# A nanobody against a DnaB-like helicase N-terminal domain

The surface our nanobody covers is a largely helical patch on a DnaB-like helicase N-terminal domain-containing protein from Nostoc. Leucines and other nonpolar side chains lie here beside a few polar and charged ones.

The target sequence: MIVIPYTYTEEPNFKPDNNRLPPCNTEAEELVLGGIFLDPNAIYQVKDRLRPEHFYIGAHKDIYQACLSVCKKGLPTGGPSGLLHVTSWLSDHDLLARIGGRNKLATLVDRTVSAVNIDSLAGLIIINANRREVIRTANELEYLAYDTQTEWTDICVAFENKTLKRKSAHREENGS

The starting nanobody: EVQLVESGGGLVQAGGSLRLSCVASGITYPLVLMAWYRQPPGNERDWVATIFAGLPTYADSVKGRFTVSRDNAKNTLYLQMNSLEPEDTATYYCWDFFGDIWGQGTLVTVSS

This is the structural model for those sequences.
């Protein structure tokens, strides 16, 4: 059972609702990675907007990071050559065993039939990651609201910062 | 743990045909990337053909003459070699990418 801080408040116990699974689409994650491995050019459909942090499964995050790193070196990430580069990168960074070994990579390729439309699958990954971020922010704001030692003005600042985070990050990227 | 055993090599006249087989055993993962290489006498190992997720590719020197295929029920990779020439003389090897495993090789000799 996940411990919920306000379960022990002096008010009546709140029913826990933290048993809901986080938004994710693990099939979309596998198909995007498999598509990248099938086609040397597929990563270019997604690399500008899909980030490793968008992945829910840790192994998928590490594999995608390997793909981005290989791509940054100007090397293919798909086809036989790409698989060699990605496998080598994972081995060199002591990640190959952790992600499930060569078996995991072979399985991703085996279950994928096409690299077409991996951009739309990346969209599903990103949307679910954004939903997880909204949930995390809401939980943080709820926690702050219950903390009676936090000044009201500090709560207002936190609310503004956490809800406007995307705009501020965008401006910093563009204005830097 | 994966083992590859090639067979089907032999002596054949120029213009002839042979079919090589590579039987895989001890399989613990999908064999989605396999290849044929060859080593001519006194030379280095050269790539011949690859089958990746059902899609074959070939070296220019064998394109149109050689066909790679796979029988998943028998875990066997085939190399059909047609219109053989003396320069095709070599020991032919089967290779599995994910295991980095080679077979022992099978000798093909093409006589004039």
């Amino acid at each position: 059972m996940i411990v919920i801080p306000y379960t022990y408040t002096e008010e009546p116990n709140f029913k826990p609702d933290n048993n809901r699974l986080p938004p994710c689409n693990t099939e979309a994650e596998e198909l995007v990675l498999g598509g990248i491995f099938l086609d040397p050019n597929a990563i270019y459909q997604v690399k500008d907007r899909l980030r490793p942090e968008h992945f829910y499964i840790g192994a998928h995050k590490d594999i995608y990071q390997a793909c981005l790193s290989v791509c940054k070196k100007g090397l293919p990430t798909g086809g036989p050559s790409g698989l060699l580069h990605v496998t080598s990168w994972l081995s060199d960074h002591d990640l190959l065993a952790r992600i499930g070994g060569r078996n995991k990579l072979a399985t991703l390729v085996d279950r994928t039939v096409s690299a077409v439309n991996i951009d739309s699958l990346a969209g599903l990954i990103i949307i679910n990651a954004n939903r997880r971020e909204v949930i995390r922010t809401a939980n943080e704001l709820e926690y702050l609201a219950y903390d009676t030692q936090t000044e009201w003005t500090d709560i207002c600042v936190a609310f503004e910062n956490k809800t406007l985070k995307r705009k501020s990050a965008h401006r910093e990227e563009n204005g830097s | 743990e994966v083992q590859l055993v090639e067979s089907g090599g032999g002596l054949v006249q120029a213009g002839g045909s042979l079919r090589l087989s590579c039987v895989a055993s001890g399989i613990t993962y999908p064999l989605v990337l396999m290849a044929w290489y060859r080593q001519p006498p006194g030379n280095e190992r050269d790539w011949v053909a690859t089958i990746f997720a059902g899609l074959p590719t070939y070296a220019d020197s064998v394109k149109g003459r050689f066909t790679v295929s796979r029988d998943n029920a028998k875990n066997t990779l085939y190399l059909q070699m047609n219109s053989l020439e003396p320069e095709d003389t070599a020991t032919y090897y089967c290779w599995d990418f994910f295991g980095d495993i080679w077979g022992q090789g099978t000798l093909v000799t093409v006589s004039s």

Both chains are numbered sequentially, with no antibody numbering scheme. Every structure and every change in binding we discuss is a prediction, and none has been measured.

At the outset, the binder's CDR1 places Tyr29 against target Asn103, Pro30 and Val32 near Ala106 and Asp110, and Leu33 on Pro80. From CDR2, Phe52 covers target Leu38, Gly79, Pro80, Leu83 and Val109. In CDR3, Phe97 and Phe98 both touch target Leu83 and make backbone hydrogen bonds to Arg102. Each variant is built on, and compared with, the best design so far, which we call the template.

## Y29G+F52S

Y29G+F52S is expected to reduce affinity. The binder gives up the ring that meets target Asn103 and the ring that covers the nonpolar patch around Pro80. The variant cannot be placed reliably, so we have no new contacts to inspect. Lost surface is a plausible cause, and we keep the starting design.

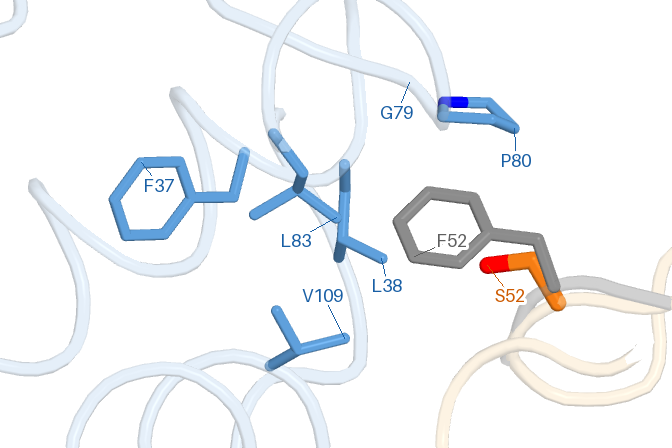
F52S laid onto the earlier pose near target Leu38, Pro80 and Val109, with the old side chain gray, the new one orange and target residues blue. The close-ups each come from a single predicted structure, whose polar contacts are dashed; only those that persist from model to model count as bonds in the text.

## P30S+L33K

With P30S+L33K, predicted affinity falls. Serine replaces the proline beside target Ala106 and Asp110, and lysine replaces the leucine on Pro80. No dependable complex emerges. A charge against that nonpolar ring may be costly, though the pair hides which substitution matters. The template stays.

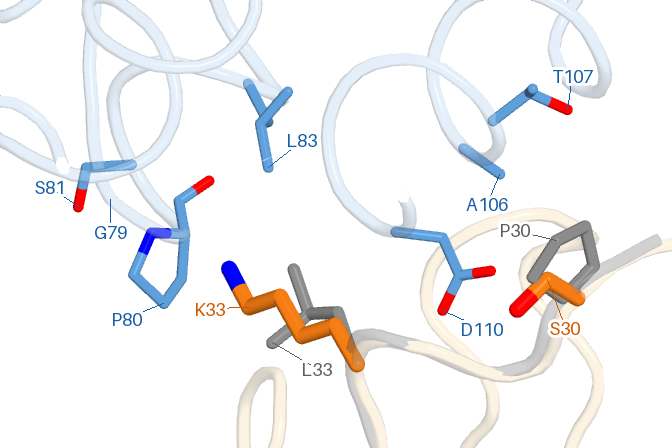
P30S+L33K laid onto the earlier pose, with target Pro80, Ala106 and Asp110.

## Y29F+F98Y

Y29F+F98Y is predicted to bind better, and becomes the template. Binder Phe29 still touches target Asn103 without a hydroxyl. Tyr98 lies against Arg102 and Asn103, giving up Leu83, Leu105, Ala106 and the backbone hydrogen bond.

Look also at the neighbors. Binder Thr50 now reaches target Pro80, Trp95 reaches Leu84 and Phe97 reaches Thr87, while Phe52 leaves Leu83. The benefit may come from this wider resettling, and we cannot assign it to either substitution.

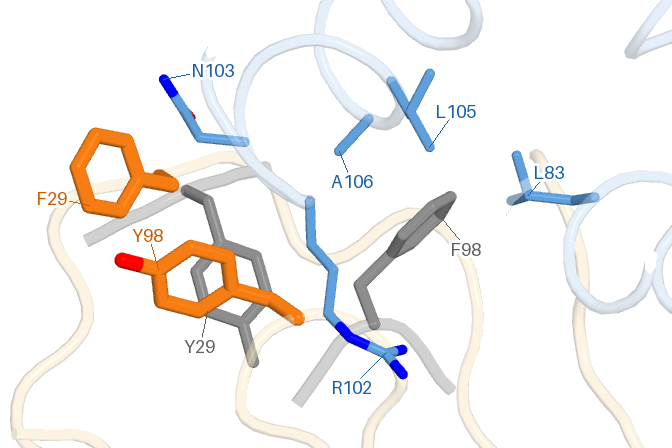
Y29F+F98Y with target Leu83, Arg102, Asn103 and Ala106.

## F52R+Y98H

F52R+Y98H is expected to hurt badly. Arginine brings a charge to the nonpolar target patch of Leu38, Pro80 and Val109, while histidine takes over the contact site at Arg102 and Asn103. The binder's position becomes uncertain. The arginine looks the poorer chemical match, but that is an inference. We discard the pair.

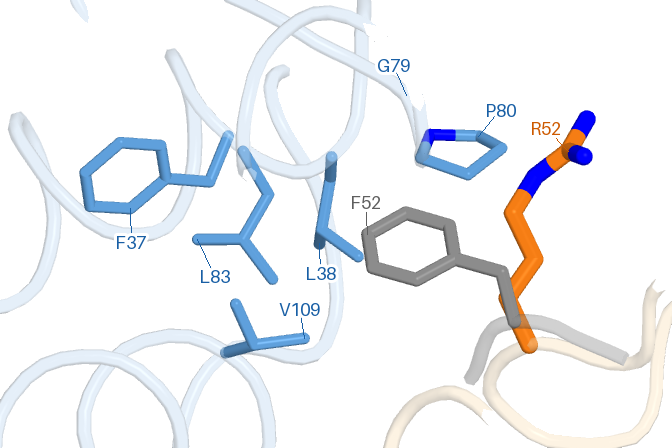
F52R laid onto the earlier pose, among target Leu38, Pro80 and Val109.

## P30A+F52S

Predicted affinity falls sharply for P30A+F52S, and we set it aside. Alanine stands in for the proline at target Ala106 and Asp110, and serine again replaces the binder's CDR2 ring. Both variants carrying Ser52 lack a convincing pose, which suggests that so small a residue leaves the patch around target Pro80 uncovered.

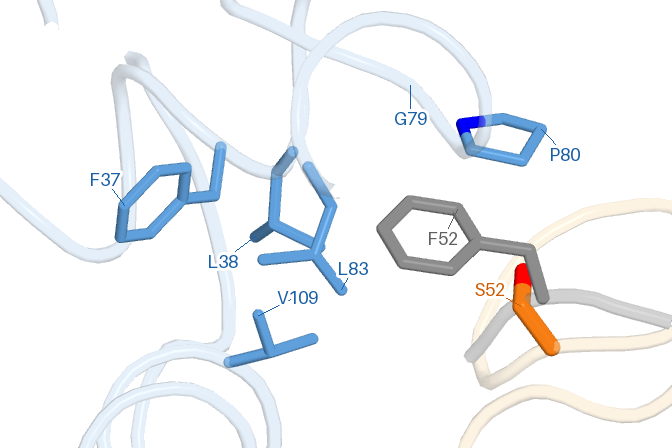
F52S laid onto the earlier pose, facing target Leu38, Gly79, Pro80 and Val109.

## P30G+F97D

P30G+F97D is predicted to bind far worse. In the template, binder Phe97 nestles among target Leu83, Leu84, Thr87, Arg102 and Leu105. Aspartate might seem a partner for the arginine, but it would also sit among leucines, where shedding water is expensive. Glycine meanwhile loosens CDR1. The prediction settles on no clear arrangement, and the template stands.

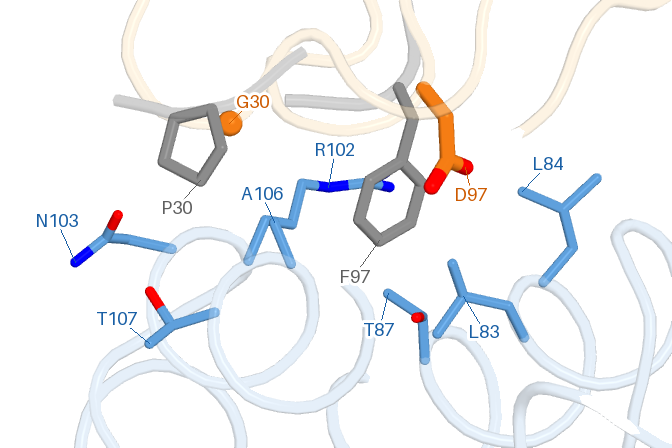
P30G+F97D laid onto the earlier pose, with target Leu83, Leu84, Arg102 and Ala106.

## V32F+F97Q

For V32F+F97Q, we again see a large drop in predicted affinity, with no trustworthy structure. Glutamine is uncharged, yet it is a polar substitute for the ring among the target's leucines. Phenylalanine may also crowd the space that binder Val32 fills beside target Ala106, Val109 and Asp110. Neither is carried forward.

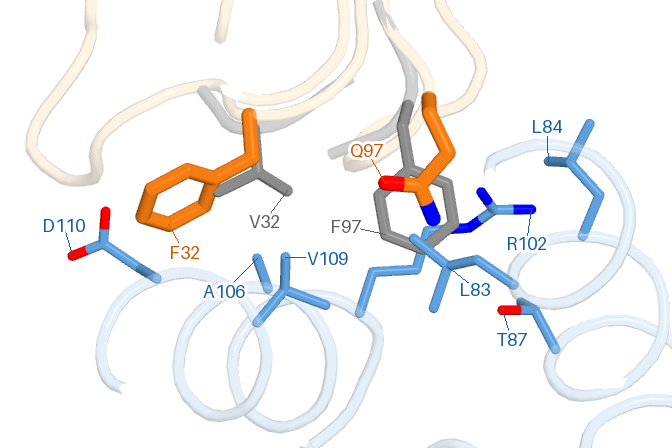
V32F+F97Q laid onto the earlier pose, with target Leu83, Leu84, Val109 and Asp110.

## P30E+D100I

P30E+D100I is expected to reduce affinity greatly. Binder Asp100, in CDR3, forms a salt bridge with target Arg102, which isoleucine cannot make. Glu30 brings a negative charge close to target Asp110. Either electrostatic change could explain why the binder no longer docks convincingly, and we retain the template.

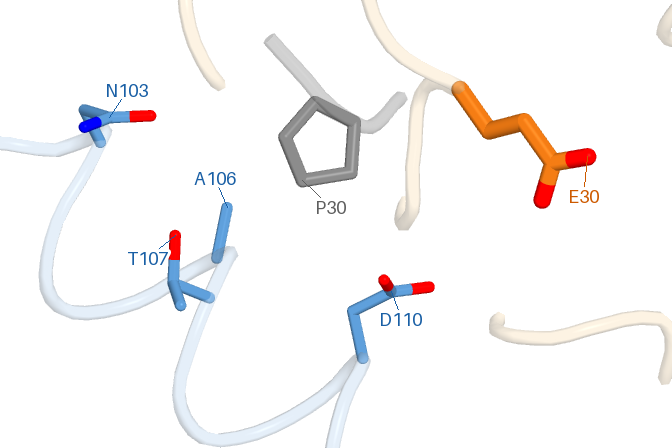
P30E laid onto the earlier pose, near target Ala106 and Asp110.

## F52V+A53V

F52V+A53V is predicted to bind much worse, so we leave it behind. Valine keeps binder position 52 nonpolar but has far less reach across the patch around target Pro80. Next door, it enlarges an alanine that only grazes Leu38 and Val109. The complex is poorly defined, hinting that nonpolar character alone cannot replace the ring's shape.

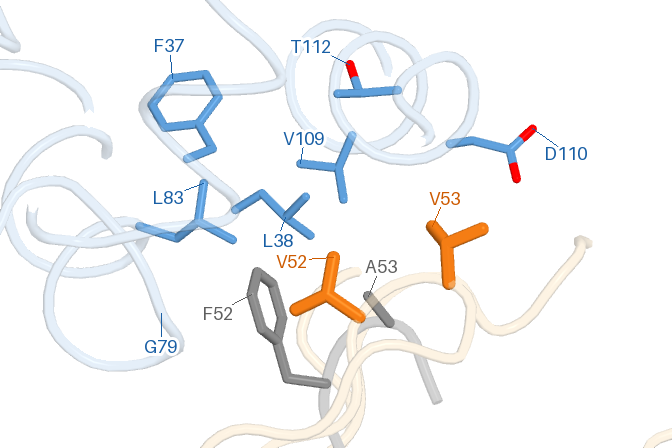
F52V+A53V with target Leu38, Gly79, Leu83 and Val109.

## P30S+Y98F

With P30S+Y98F, predicted affinity falls steeply and the template is unchanged. The binder loses its proline at target Ala106 and Asp110, and the hydroxyl of the ring beside Arg102 and Asn103. No reliable pose results. Since the starting design accommodates Phe98, suspicion falls on Ser30 or the combination, but the contacts do not explain so large an effect.

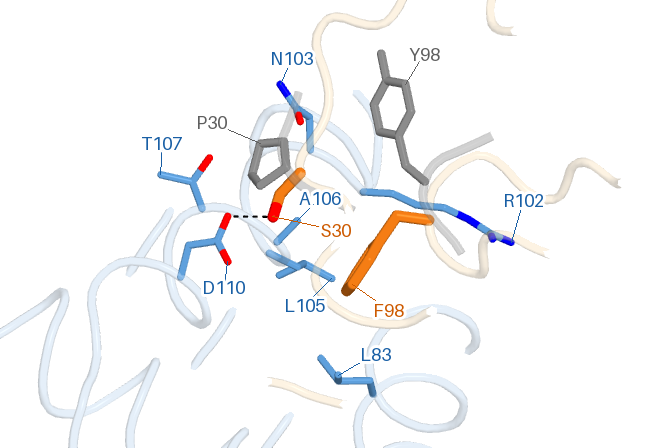
P30S+Y98F with target Arg102, Asn103, Ala106 and Asp110.

## L33F+F52Y

L33F+F52Y is expected to enhance affinity, and we adopt it as the template. Binder Phe33 keeps the leucine's contacts with target Pro80 and Leu84, now with a broader face. Tyr52 stays over Gly79 and Pro80, trades Leu38 for Leu83, and gains a hydrogen bond to the backbone of target Phe37. Elsewhere, binder Pro30 loses touch with Ala106.

Tyrosine seems well suited here because it preserves the ring while offering a hydroxyl to a backbone partner. Phe33 arrives with it, however, and may share the credit.

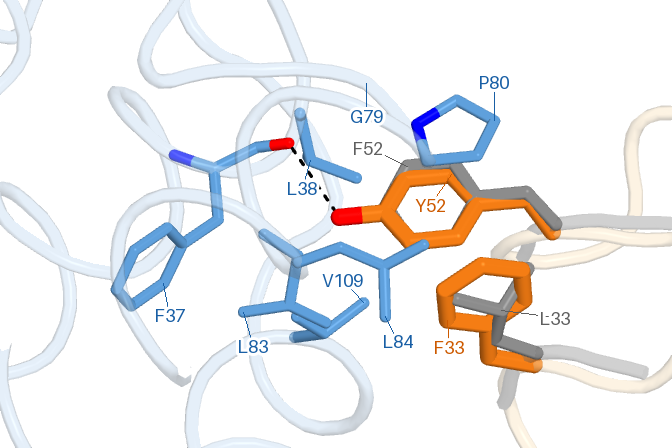
L33F+F52Y with target Phe37, Pro80, Leu83 and Leu84.

## P30K+Y98V

Predicted affinity rises with P30K+Y98V, giving us a new template. Binder Lys30 rests against target Asp110, as the proline does before it. Val98 keeps Asn103 but releases Arg102, and binder Val32 loses Ala106.

Notice that contacts shrink, so they do not explain the gain. Lysine near an aspartate could be electrostatically favorable, although no salt bridge is seen. We do learn that, in this combination, neither the proline at 30 nor a ring at 98 is required.

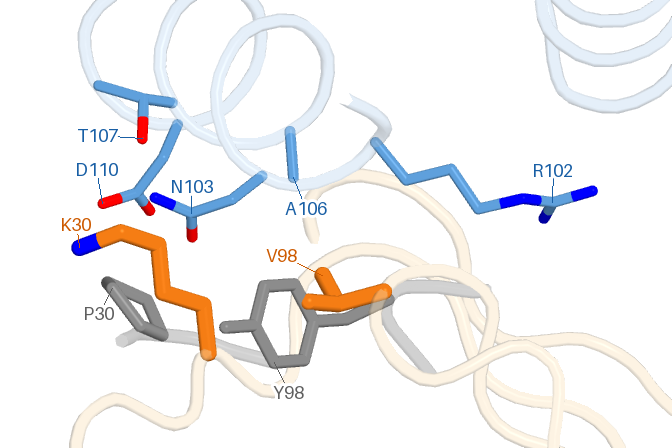
P30K+Y98V with target Arg102, Asn103 and Asp110.

## Y52H+F97L

Y52H+F97L is expected to hurt severely, and we drop it. Histidine is shorter than tyrosine and may not reach the backbone of target Phe37. Leucine stays nonpolar but lacks the flat face that binder Phe97 spreads across Leu83, Leu84, Thr87, Arg102, Leu105 and Ala106. These look like mild substitutions, yet together they leave the pose unresolved.

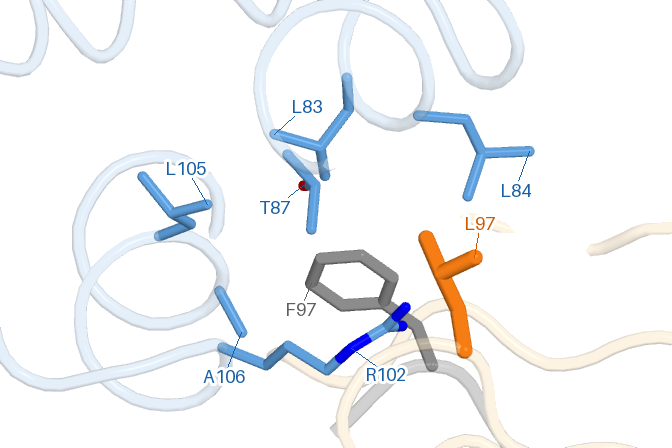
F97L laid onto the earlier pose, among target Leu83, Leu84, Arg102 and Leu105.

## Y52Q+F97H

Y52Q+F97H is predicted to bind far worse. Glutamine can form hydrogen bonds but offers no ring to target Gly79 and Pro80. Histidine offers the target's leucines a ring, but a smaller, more polar one. With no credible complex to examine, we can only infer that these sites prefer larger, less polar faces. We keep the template.

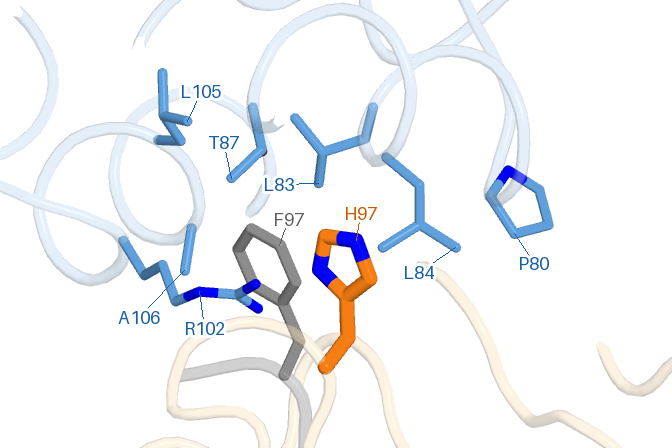
F97H laid onto the earlier pose, with target Leu83, Leu84, Thr87 and Arg102.

## Y52I+F97S

Y52I+F97S brings a steep fall in predicted affinity and is rejected. Isoleucine cannot supply the side-chain hydrogen bond to target Phe37, and serine would leave most of the space beside Leu83 and Leu105 empty. The binding geometry is uncertain, plausibly because both broad contacts go at once.

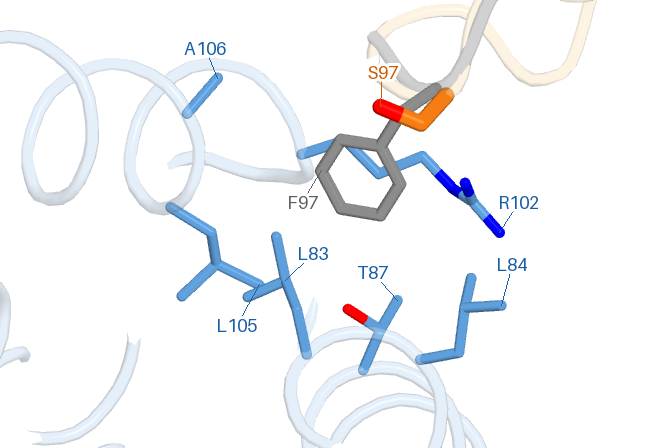
F97S laid onto the earlier pose, facing target Leu83, Leu84 and Leu105.

## F33K+Y52F

F33K+Y52F is expected to reduce affinity sharply, and the template holds. Lysine puts a charge where binder Phe33 meets target Pro80, Leu83 and Leu84, while Phe52 lacks the hydroxyl for bonding to Phe37. We get no dependable pose. Earlier templates accommodate Phe52, whereas both Lys33 variants fare poorly, so the lysine is the likelier cause.

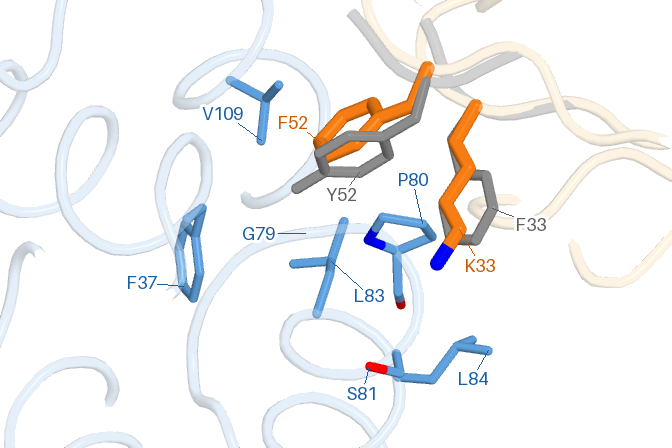
F33K+Y52F laid onto the earlier pose, with target Phe37, Pro80, Leu83 and Leu84.

## V32I+A53S

V32I+A53S leaves predicted affinity essentially unchanged. Binder Ile32 meets the same target residues as valine, Val109 and Asp110. Ser53 brushes Leu38 and Val109, as alanine does, and lightly adds Thr112. These positions seem to tolerate modest changes, but without a gain we keep the template.

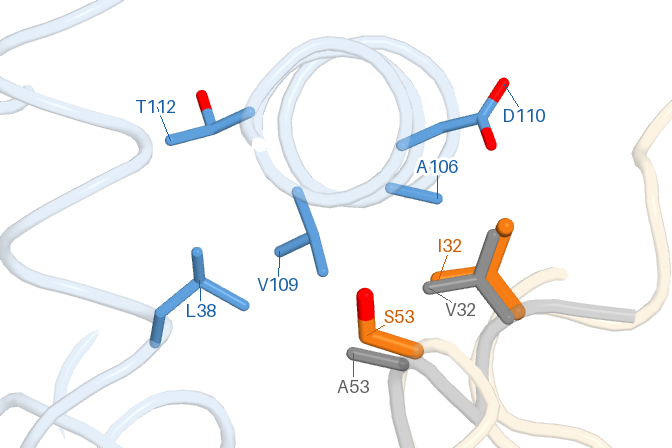
V32I+A53S with target Leu38, Val109, Asp110 and Thr112.

## What this target asks of a binder

The best design is the template reached with P30K+Y98V. Relative to the start it carries Y29F+P30K+L33F+F52Y+F98V, and it is predicted to bind far better, with a confidently modelled interface.

Its sequence: EVQLVESGGGLVQAGGSLRLSCVASGITFKLVFMAWYRQPPGNERDWVATIYAGLPTYADSVKGRFTVSRDNAKNTLYLQMNSLEPEDTATYYCWDFVGDIWGQGTLVTVSS

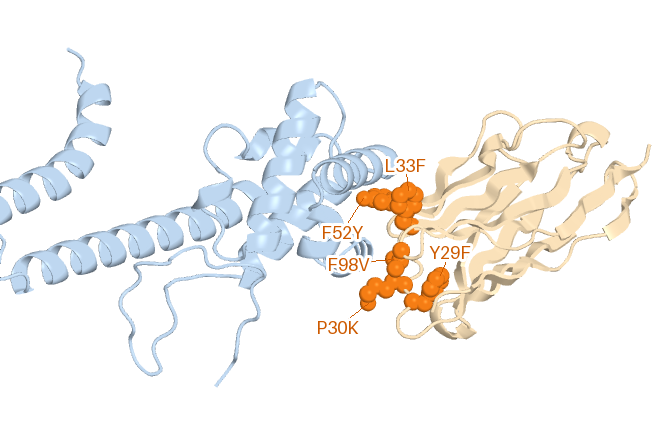
The whole final complex, with the target pale blue, the binder pale orange and side chains that differ from the start as orange spheres.

The predictions favor an aromatic core on the binder. Phe97 lies among target Leu83, Leu84 and Leu105 and makes a backbone hydrogen bond to Arg102. Tyr52 covers Gly79, Pro80, Leu83 and Val109 while bonding to the backbone of Phe37. Phe33 meets Pro80, Leu83 and Leu84, with Trp95 also touching Leu84.

Around that core, they favor complementary charges, with binder Asp100 bridging to target Arg102 and Lys30 beside Asp110. Valine or isoleucine serves at binder position 32, alanine or serine at 53, and valine is enough at 98, against target Asn103.

They disfavor variants that replace the rings at 52 or 97 with smaller, aliphatic or charged side chains, put lysine at 33, or pair an acid at 30 with loss of Asp100. Because every substitution comes with a partner, these preferences remain inferences from pairs.